# Fitting a minibinder to a helix-turn-helix protein

A tyrosine near the end of a helix, flanked by a leucine and a methionine, marked the middle of the binding site. It belonged to the target, an HTH cro/C1-type domain-containing protein from a termite gut metagenome.

Target sequence: MKKGKKEIDLYISNVMTKKRLERGWTQTQIALYMGVSVVFINAVQNRNKPDHLNVYHINLLAEIFNCSPREFLPETPILEK

Starting minibinder, 74 residues: SGLTDEEIEIVIEATRKYRNDPSFRKILDLAREADAKKRRKLLKILLAVARDAIINGDETGIEDAAERAAKIVQ

Computed backbone of the complex, before any changes:
Amino acid sequence: MKKGKKEIDLYISNVMTKKRLERGWTQTQIALYMGVSVVFINAVQNRNKPDHLNVYHINLLAEIFNCSPREFLPETPILEK
Amino acid sequence: SGLTDEEIEIVIEATRKYRNDPSFRKILDLAREADAKKRRKLLKILLAVARDAIINGDETGIEDAAERAAKIVQ
Repeated sequence: MKKGKKEIDLYISNVMTKKRLERGWTQTQIALYMGVSVVFINAVQNRNKPDHLNVYHINLLAEIFNCSPREFLPETPILEK
Repeated sequence: SGLTDEEIEIVIEATRKYRNDPSFRKILDLAREADAKKRRKLLKILLAVARDAIINGDETGIEDAAERAAKIVQ
């Protein structure tokens, strides 16, 4: 049974989107740099899909964006109900 | 970008398989940092290498492709 996305996972995807837009990159470009499908990039940004960026993806994005992996995580924990 | 959806998928598959190859990675890094005009040329090099490796099973051109890519960005 598939559920919607956890808030921490959506937060991380939103950081990816922000950094991509700052550089003027398309979703296809980030998919290409990561070696993942464009469908996957779209899915991780969709609150209603359970798809998410894992720790390996975060580390890879940090390399791609030339930043600390820490930038993908919130300063304080996100609490779920 | 100048690449079709099918061509993009070939490059994506090559990126997944060869991201740790130093020569392939060099081409990717150059494409990521290049301006749009140079990036179009670099993506065509990536596509040619990706076709050879993924479709034809021929990885022998990756180093030469990295050398060509480096000359594009000087």

All structures and outcomes here came from computed predictions of the interface, and no affinity was measured.

In the starting model, the binder's first helix lay along the target from Thr28 to Val36. A binder loop carried Arg19 toward target Tyr56 and Leu60, and the second helix met target Trp25, Tyr33, Glu63 and Ile64. Each round made two swaps in the reference, meaning the best binder so far.

## The first two helices and the loop between them

Round 1 made Ile8Val/Ala31Thr, which was predicted to be helpful. In the first helix, the smaller Val8 kept the isoleucine's contact with target Thr28 and also met target Leu32. Position 31, in the second helix, only grazed target Tyr33 before and after. The valine may have settled more closely against the target, though its effect could not be separated from the threonine's. Both swaps entered the reference.

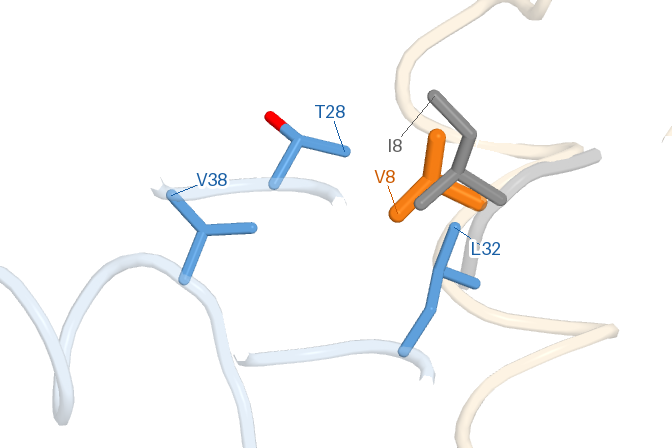
Ile8Val is shown near target Thr28, Leu32 and Val38, with the old side chain gray, the new one orange and the target's residues blue. Dashes in these pictures mark polar contacts in a single prediction; the text counts only contacts that most of the models share.

Round 2 tried Ile12Ala/Arg19Lys, and the pair was predicted to be very harmful. Binder Ile12 had covered target Ala31, Leu32, Gly35 and Val36, whereas alanine reached only the glycine. Lys19 lost the arginine's contact with target Leu60 and merely brushed Tyr56. New contacts from binder Glu9 and Arg16 to the target loop apparently could not replace the lost nonpolar packing, and the reference stood.

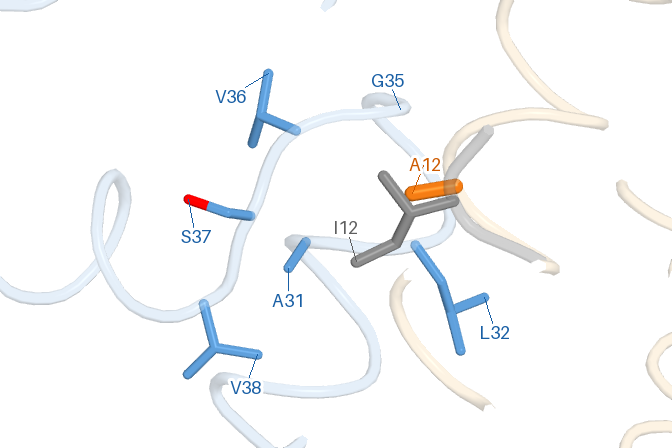
Ile12Ala is shown with target Ala31, Leu32, Gly35 and Val36.

In round 3, Asp29Arg/Glu33Asp was predicted to be helpful. Neither second-helix position held a steady contact with the target, before or after, but nearby binder Arg32 gained a hydrogen bond to the backbone of target Glu63. Trading a negative charge for a positive one may have suited the approach to that glutamate, although direct contacts did not explain the gain. Both swaps were carried forward.

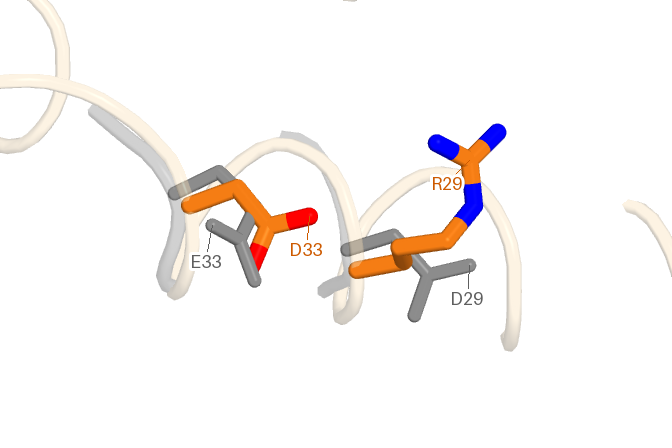
Asp29Arg and Glu33Asp are shown with no target residue close enough to be drawn.

## The first helix and the third

Round 4 introduced Ile12Phe/Leu46Ile, a combination predicted to be strongly harmful. The binder could no longer be placed on the target with confidence. Its Leu46 had made no steady contact, while Ile12 had sat where a target helix gives way to a loop. An aromatic ring may have been too bulky there, but no reliable structure was available to confirm it.

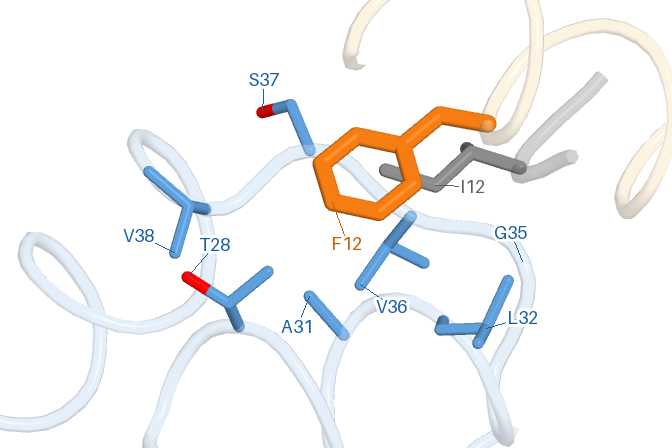
Ile12Phe is shown among target Thr28, Ala31, Leu32, Gly35 and Val36.

For round 5, Ile12Leu/Leu43Phe, the predicted effect was very harmful. Leu12 kept target Leu32, Gly35 and Val36 but lost Ala31. In the third helix, Phe43 spread over target Gln29, Leu32 and Tyr33, where leucine had hardly reached Leu32, and binder Arg32 lost its bond to the target Glu63 backbone. Leucine branches farther from the backbone than isoleucine, so shape at position 12 may have mattered more than the added aromatic contact.

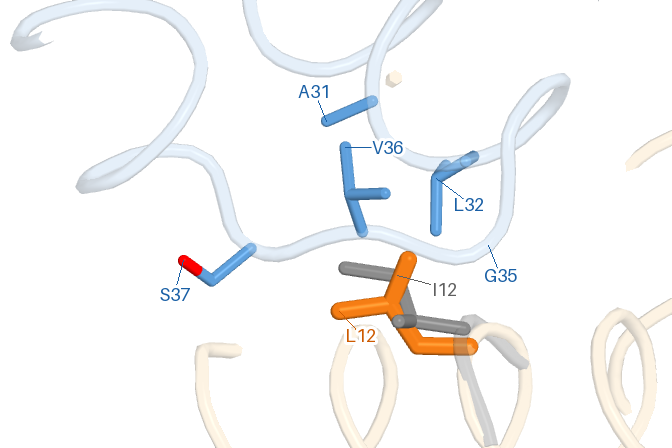
Ile12Leu is shown beside target Ala31, Leu32, Gly35 and Val36.

## The loop facing target Tyr56 and Leu60

Round 6 paired Arg19Asp/Leu43Met and was predicted to be harmful. Binder Arg19 had hydrogen-bonded to target Tyr56 and the Met34 backbone while lying against Tyr56 and Leu60. Aspartate, short and unable to donate those bonds, only skimmed Tyr56. Binder Met43 and Leu28 gained packing against target Leu32 and Tyr33, respectively, but binder Arg32 lost its backbone bonds to target Glu63 and Ile64. The polar losses plausibly outweighed the new packing.

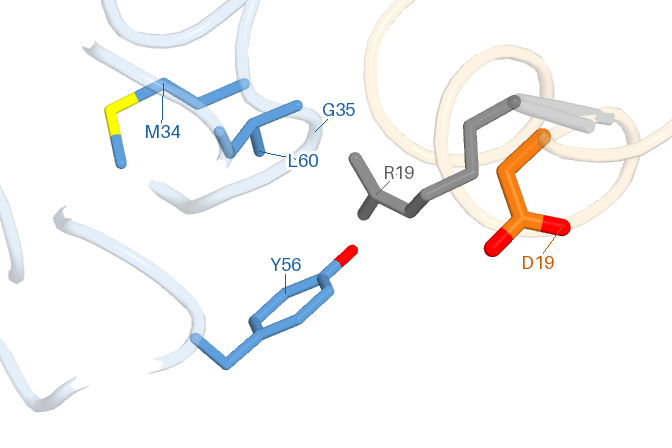
Arg19Asp is shown with target Met34, Gly35, Tyr56 and Leu60.

Arg19Phe/Leu28Tyr, in round 7, was predicted to be severely harmful. No dependable arrangement of the complex emerged. Phenylalanine could offer a nonpolar surface to target Leu60 but none of the arginine's hydrogen bonds, which was one possible cause. Binder Leu28 had lacked a steady contact, yet a larger tyrosine there might also have disturbed the fit.

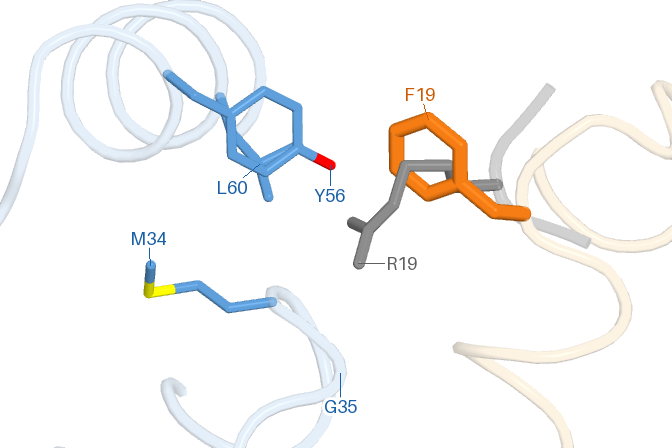
Arg19Phe is shown facing target Met34, Gly35, Tyr56 and Leu60.

## The second helix at target Trp25, Tyr33 and Glu63

Round 8 made Arg16Ser/Arg32Ile, which was predicted to be helpful. Ser16 rested against target Gly35 in place of the arginine's backbone hydrogen bond. Ile32 kept the contacts with target Trp25, Tyr33 and Ile64 while giving up bonds to the Glu63 and Ile64 backbone. A compact hydrocarbon may have suited this largely nonpolar patch better than a flexible, charged chain.

The neighbours shifted too. Binder Leu28 now met target Tyr33, binder Arg29 bonded to the target Glu63 backbone, and binder Arg19 exchanged its bond to target Tyr56 for one to the Tyr33 backbone. This design became the reference.

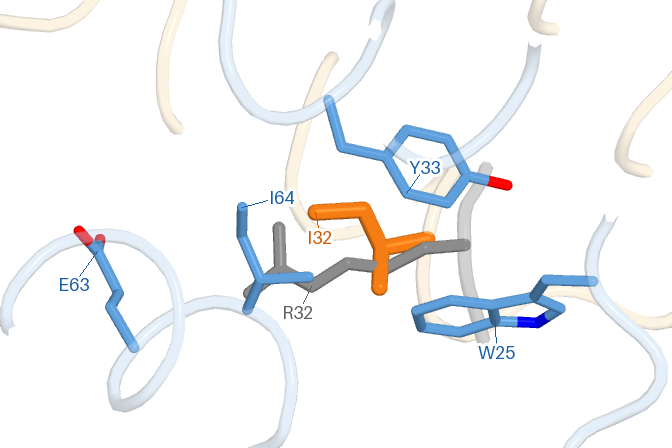
Arg32Ile is shown with target Trp25, Tyr33, Glu63 and Ile64.

Round 9 tested Thr31Pro/Ile32Arg, and the prediction was that it would be very harmful. The model gave no trustworthy placement of the binder. Arginine at position 32 had been compatible with earlier complexes, so suspicion fell more on proline, which lacks a backbone amide hydrogen and could have broken the second helix.

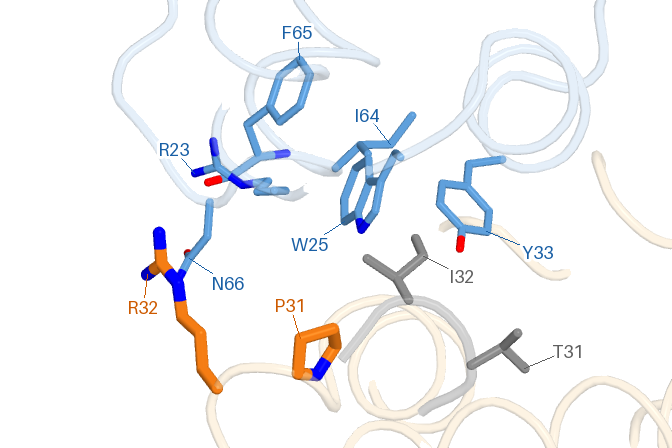
Thr31Pro and Ile32Arg are laid onto the earlier design's pose near target Trp25, Tyr33 and Ile64.

In round 10, Arg25Lys/Leu43Ile was predicted to be harmless, leaving the design about level with the reference. Lys25 preserved the salt bridge to target Glu63, suggesting that either positive side chain could serve. Ile43 lost the leucine's contact with target Leu32, while binder Arg29 gained a bond to the target Ile64 backbone. With no clear advantage, the swaps were not kept.

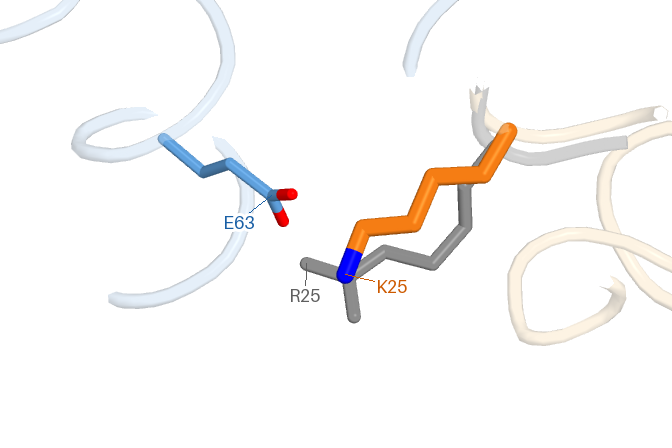
Arg25Lys is shown opposite target Glu63.

## Along target Leu32 and Gly35

Round 11 brought Val11Glu/Arg19Tyr, predicted to be highly harmful. Glu11 still touched target Leu32, but set a charge against a hydrocarbon side chain. Tyr19 stayed on target Leu60 without the arginine's bonds to the Tyr33 and Met34 backbone. Either change could have been costly even though the packing partners remained.

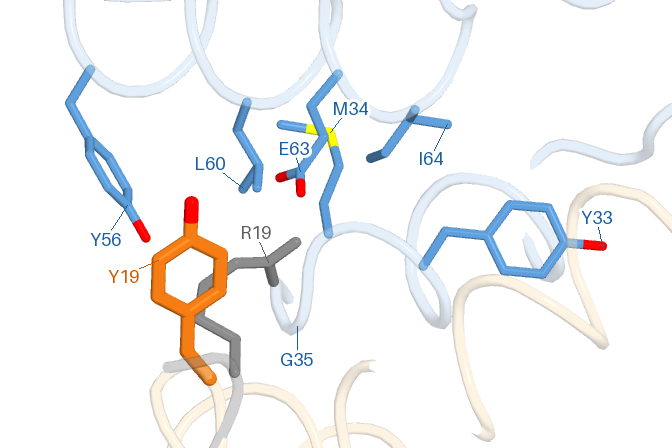
Arg19Tyr is shown with target Tyr33, Met34, Tyr56 and Leu60.

The swaps of round 12, Ile12Leu/Ser16Asp, were predicted to be harmful. Leucine again failed to reach target Ala31, while Asp16 stayed against target Gly35, where a carboxylate might sit poorly near backbone oxygens. Target Leu32 gained a contact from binder Val8 and lost one from Leu43. The repeated loss of Ala31 supported the idea that branching mattered at position 12.

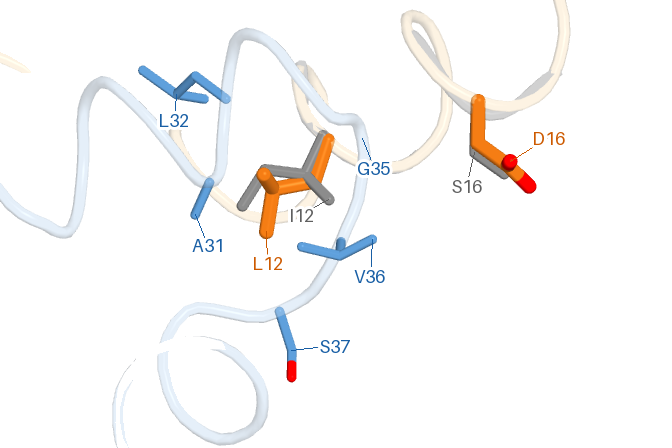
Ile12Leu and Ser16Asp are shown along target Ala31, Leu32, Gly35 and Val36.

Round 13 applied Val11Trp/Ser16Arg, with a strongly harmful predicted effect. Trp11 reached target Tyr33 as well as Leu32, and Arg16 recovered its bond to the target Gly35 backbone. However, binder Val8 moved from target Thr28 to Leu32, Ile12 left target Ala31, and Thr15 lost its bond to the target Leu32 backbone. The large indole had probably nudged the first helix out of its seat.

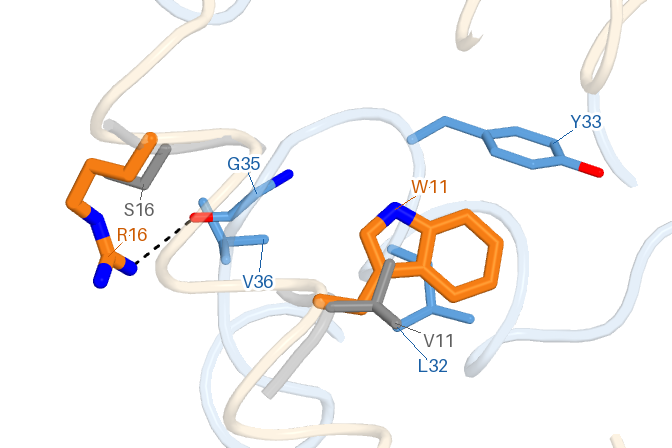
Val11Trp and Ser16Arg are shown with target Leu32, Tyr33, Gly35 and Val36.

## Around target Leu60 and Ile64

Ile32Pro/Lys44Gln came in round 14 and was predicted to be very harmful. The binder's position on the target became uncertain. Its Lys44 had made no steady contact, whereas Ile32 had covered target Trp25, Tyr33 and Ile64. Proline was the likelier cause, since it could both reduce that packing and distort the helix.

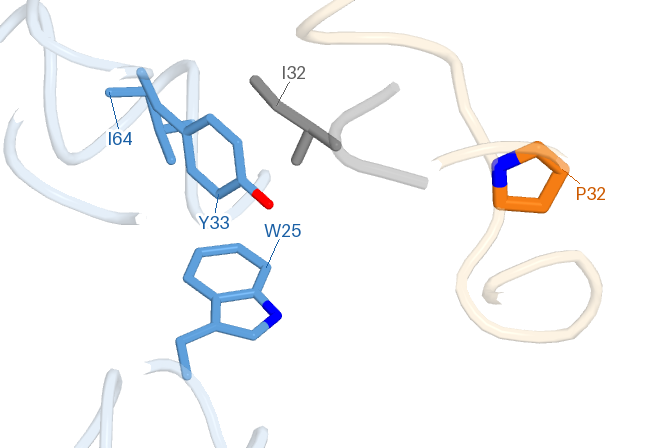
Ile32Pro is laid onto the earlier design's pose beside target Trp25, Tyr33 and Ile64.

Round 15 made Arg19Ile/Arg25Ile, which was predicted to be severely harmful. Ile19 retained target Leu60 but could not bond to the Tyr33 and Met34 backbone. Ile25 lost the salt bridge to target Glu63, although binder Arg29 formed one instead. Because that charge pairing was replaced, the missing bonds from position 19 seemed the stronger explanation.

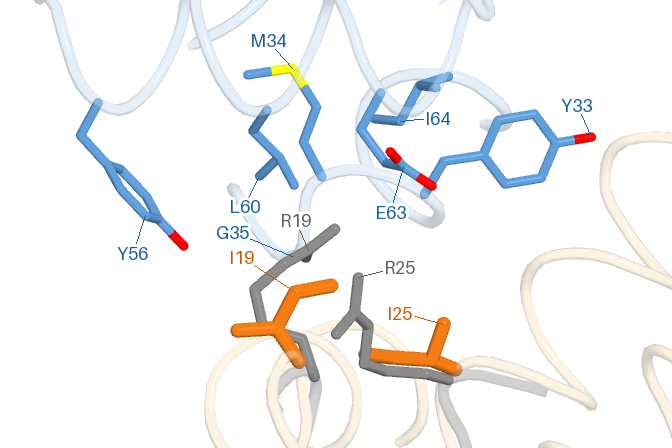
Arg19Ile and Arg25Ile are shown with target Tyr33, Met34, Leu60 and Glu63.

## The target's Ala31 and Trp25 patches

In round 16, Ile12Met/Ile32Arg was predicted to be highly harmful. Met12 kept all of the isoleucine's partners and added target Ser37, while Arg32 held the Trp25 patch and bonded to the target Ile64 backbone. Yet the neighbouring gains of round 8 were undone: binder Leu28 left target Tyr33, Arg29 lost the target Glu63 backbone, and Arg19 switched from the target Tyr33 backbone back to Tyr56. That reversal, or the cost of ordering two flexible side chains, may have been responsible.

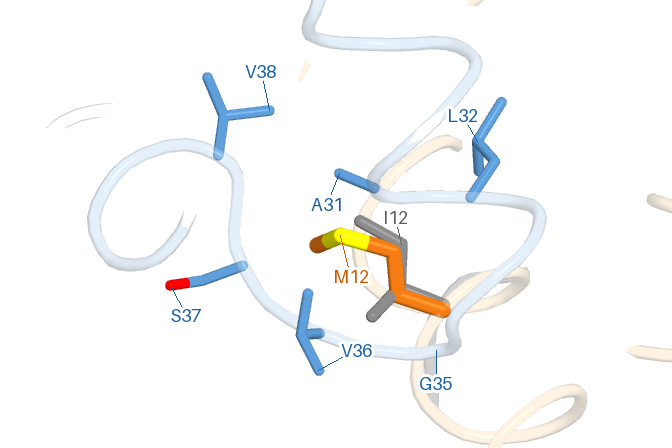
Ile12Met is shown with target Ala31, Leu32, Gly35, Val36 and Ser37.

Round 17 combined Ile12Leu/Ile32Asn, and the predicted result was very harmful. The complex could not be modelled with confidence. Leu12 designs had still docked in rounds 5 and 12, which pointed to an added penalty from placing a short, polar asparagine against the target's aromatic patch.

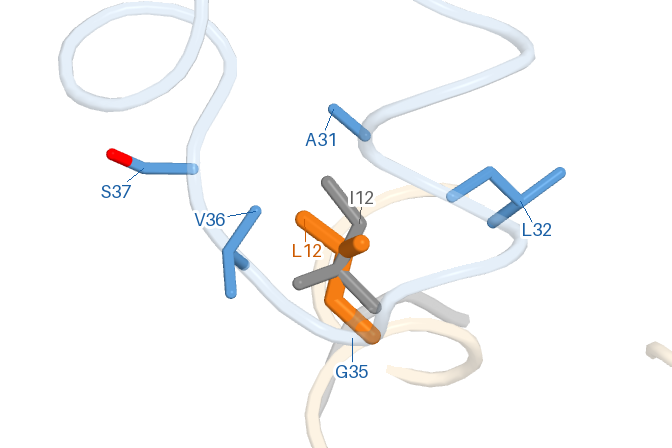
Ile12Leu is shown next to target Ala31, Leu32, Gly35 and Val36.

Round 18 tried Ile32Leu/Arg39Lys, a pair predicted to be harmful. Binder Leu32 still met target Trp25, Tyr33 and Ile64, and Lys39 in the third helix kept the arginine's hydrogen bond to target Tyr33. Only the contact between binder Leu28 and that tyrosine disappeared. A subtly poorer fit was possible, but the contacts explained little.

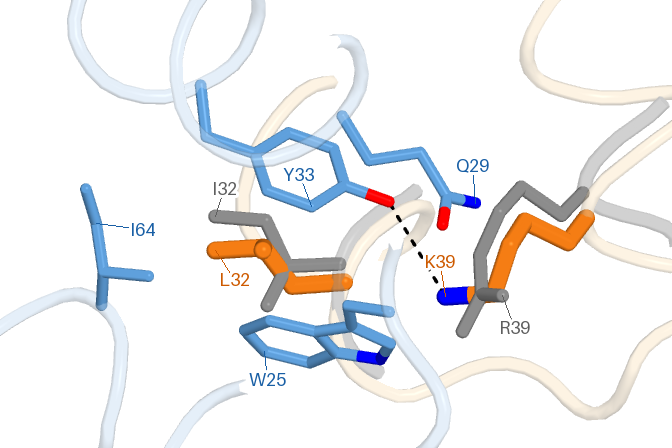
Ile32Leu and Arg39Lys are shown with target Trp25, Gln29, Tyr33 and Ile64.

## The target backbone from Leu32 to Gly35

For round 19, Thr15Gly/Arg19Lys was predicted to be strongly harmful. Gly15 lost the threonine's bond to the target Leu32 backbone and scarcely reached Gly35, which binder Ser16 also left. Lys19 only brushed target Tyr56, losing Leu60 and the bonds to the Tyr33 and Met34 backbone. As in round 2, positive charge alone seemed unable to replace arginine, and glycine may also have loosened the first helix.

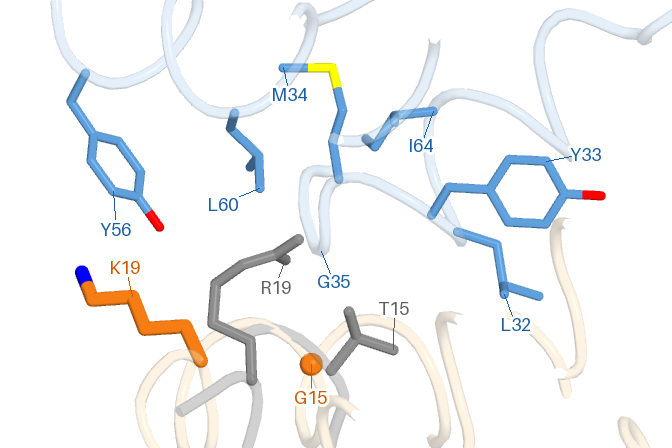
Thr15Gly and Arg19Lys are shown with target Leu32, Tyr33, Met34, Gly35, Tyr56 and Leu60.

## The whole interface

The best design was the reference from round 8, carrying Ile8Val/Arg16Ser/Asp29Arg/Ala31Thr/Arg32Ile/Glu33Asp. It was predicted to be far better than the start, and its interface was modelled with confidence.

Final sequence: SGLTDEEVEIVIEATSKYRNDPSFRKILRLTIDADAKKRRKLLKILLAVARDAIINGDETGIEDAAERAAKIVQ

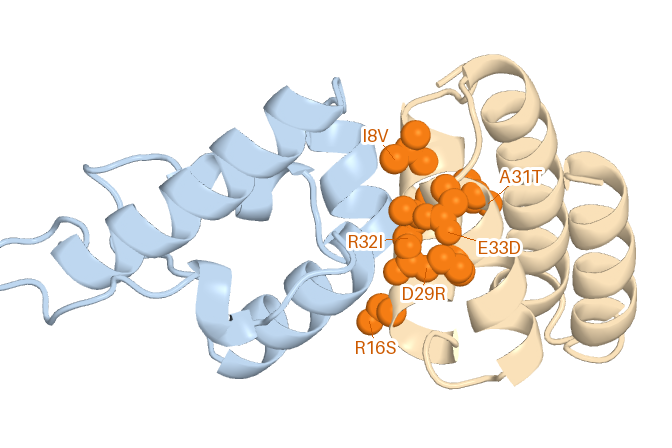
The final complex is shown with the target pale blue, the binder pale orange and the side chains that differ from the start as orange spheres.

Because swaps always came in pairs, the preferences of single positions remained inferences. The predictions favored an interface carried by binder positions 12, 19 and 32. At 12 and 32 they favored isoleucine, compact and branched near the backbone, with one covering target Ala31, Leu32, Gly35 and Val36 and the other target Trp25, Tyr33 and Ile64. Between them they favored Arg19, supported by Thr15, donating hydrogen bonds to the backbone oxygens at the end of the target helix.

Around that core, the predictions favored modest side chains at binder positions 8, 11 and 16, Leu28 against target Tyr33, and positive residues at 25 and 29 near target Glu63. The contact from position 43 appeared dispensable. They disfavored proline in the second helix, bulky rings at 11 or 12, a short polar residue at 32, and every tested replacement of Ile12 or Arg19, even the conservative leucine and lysine.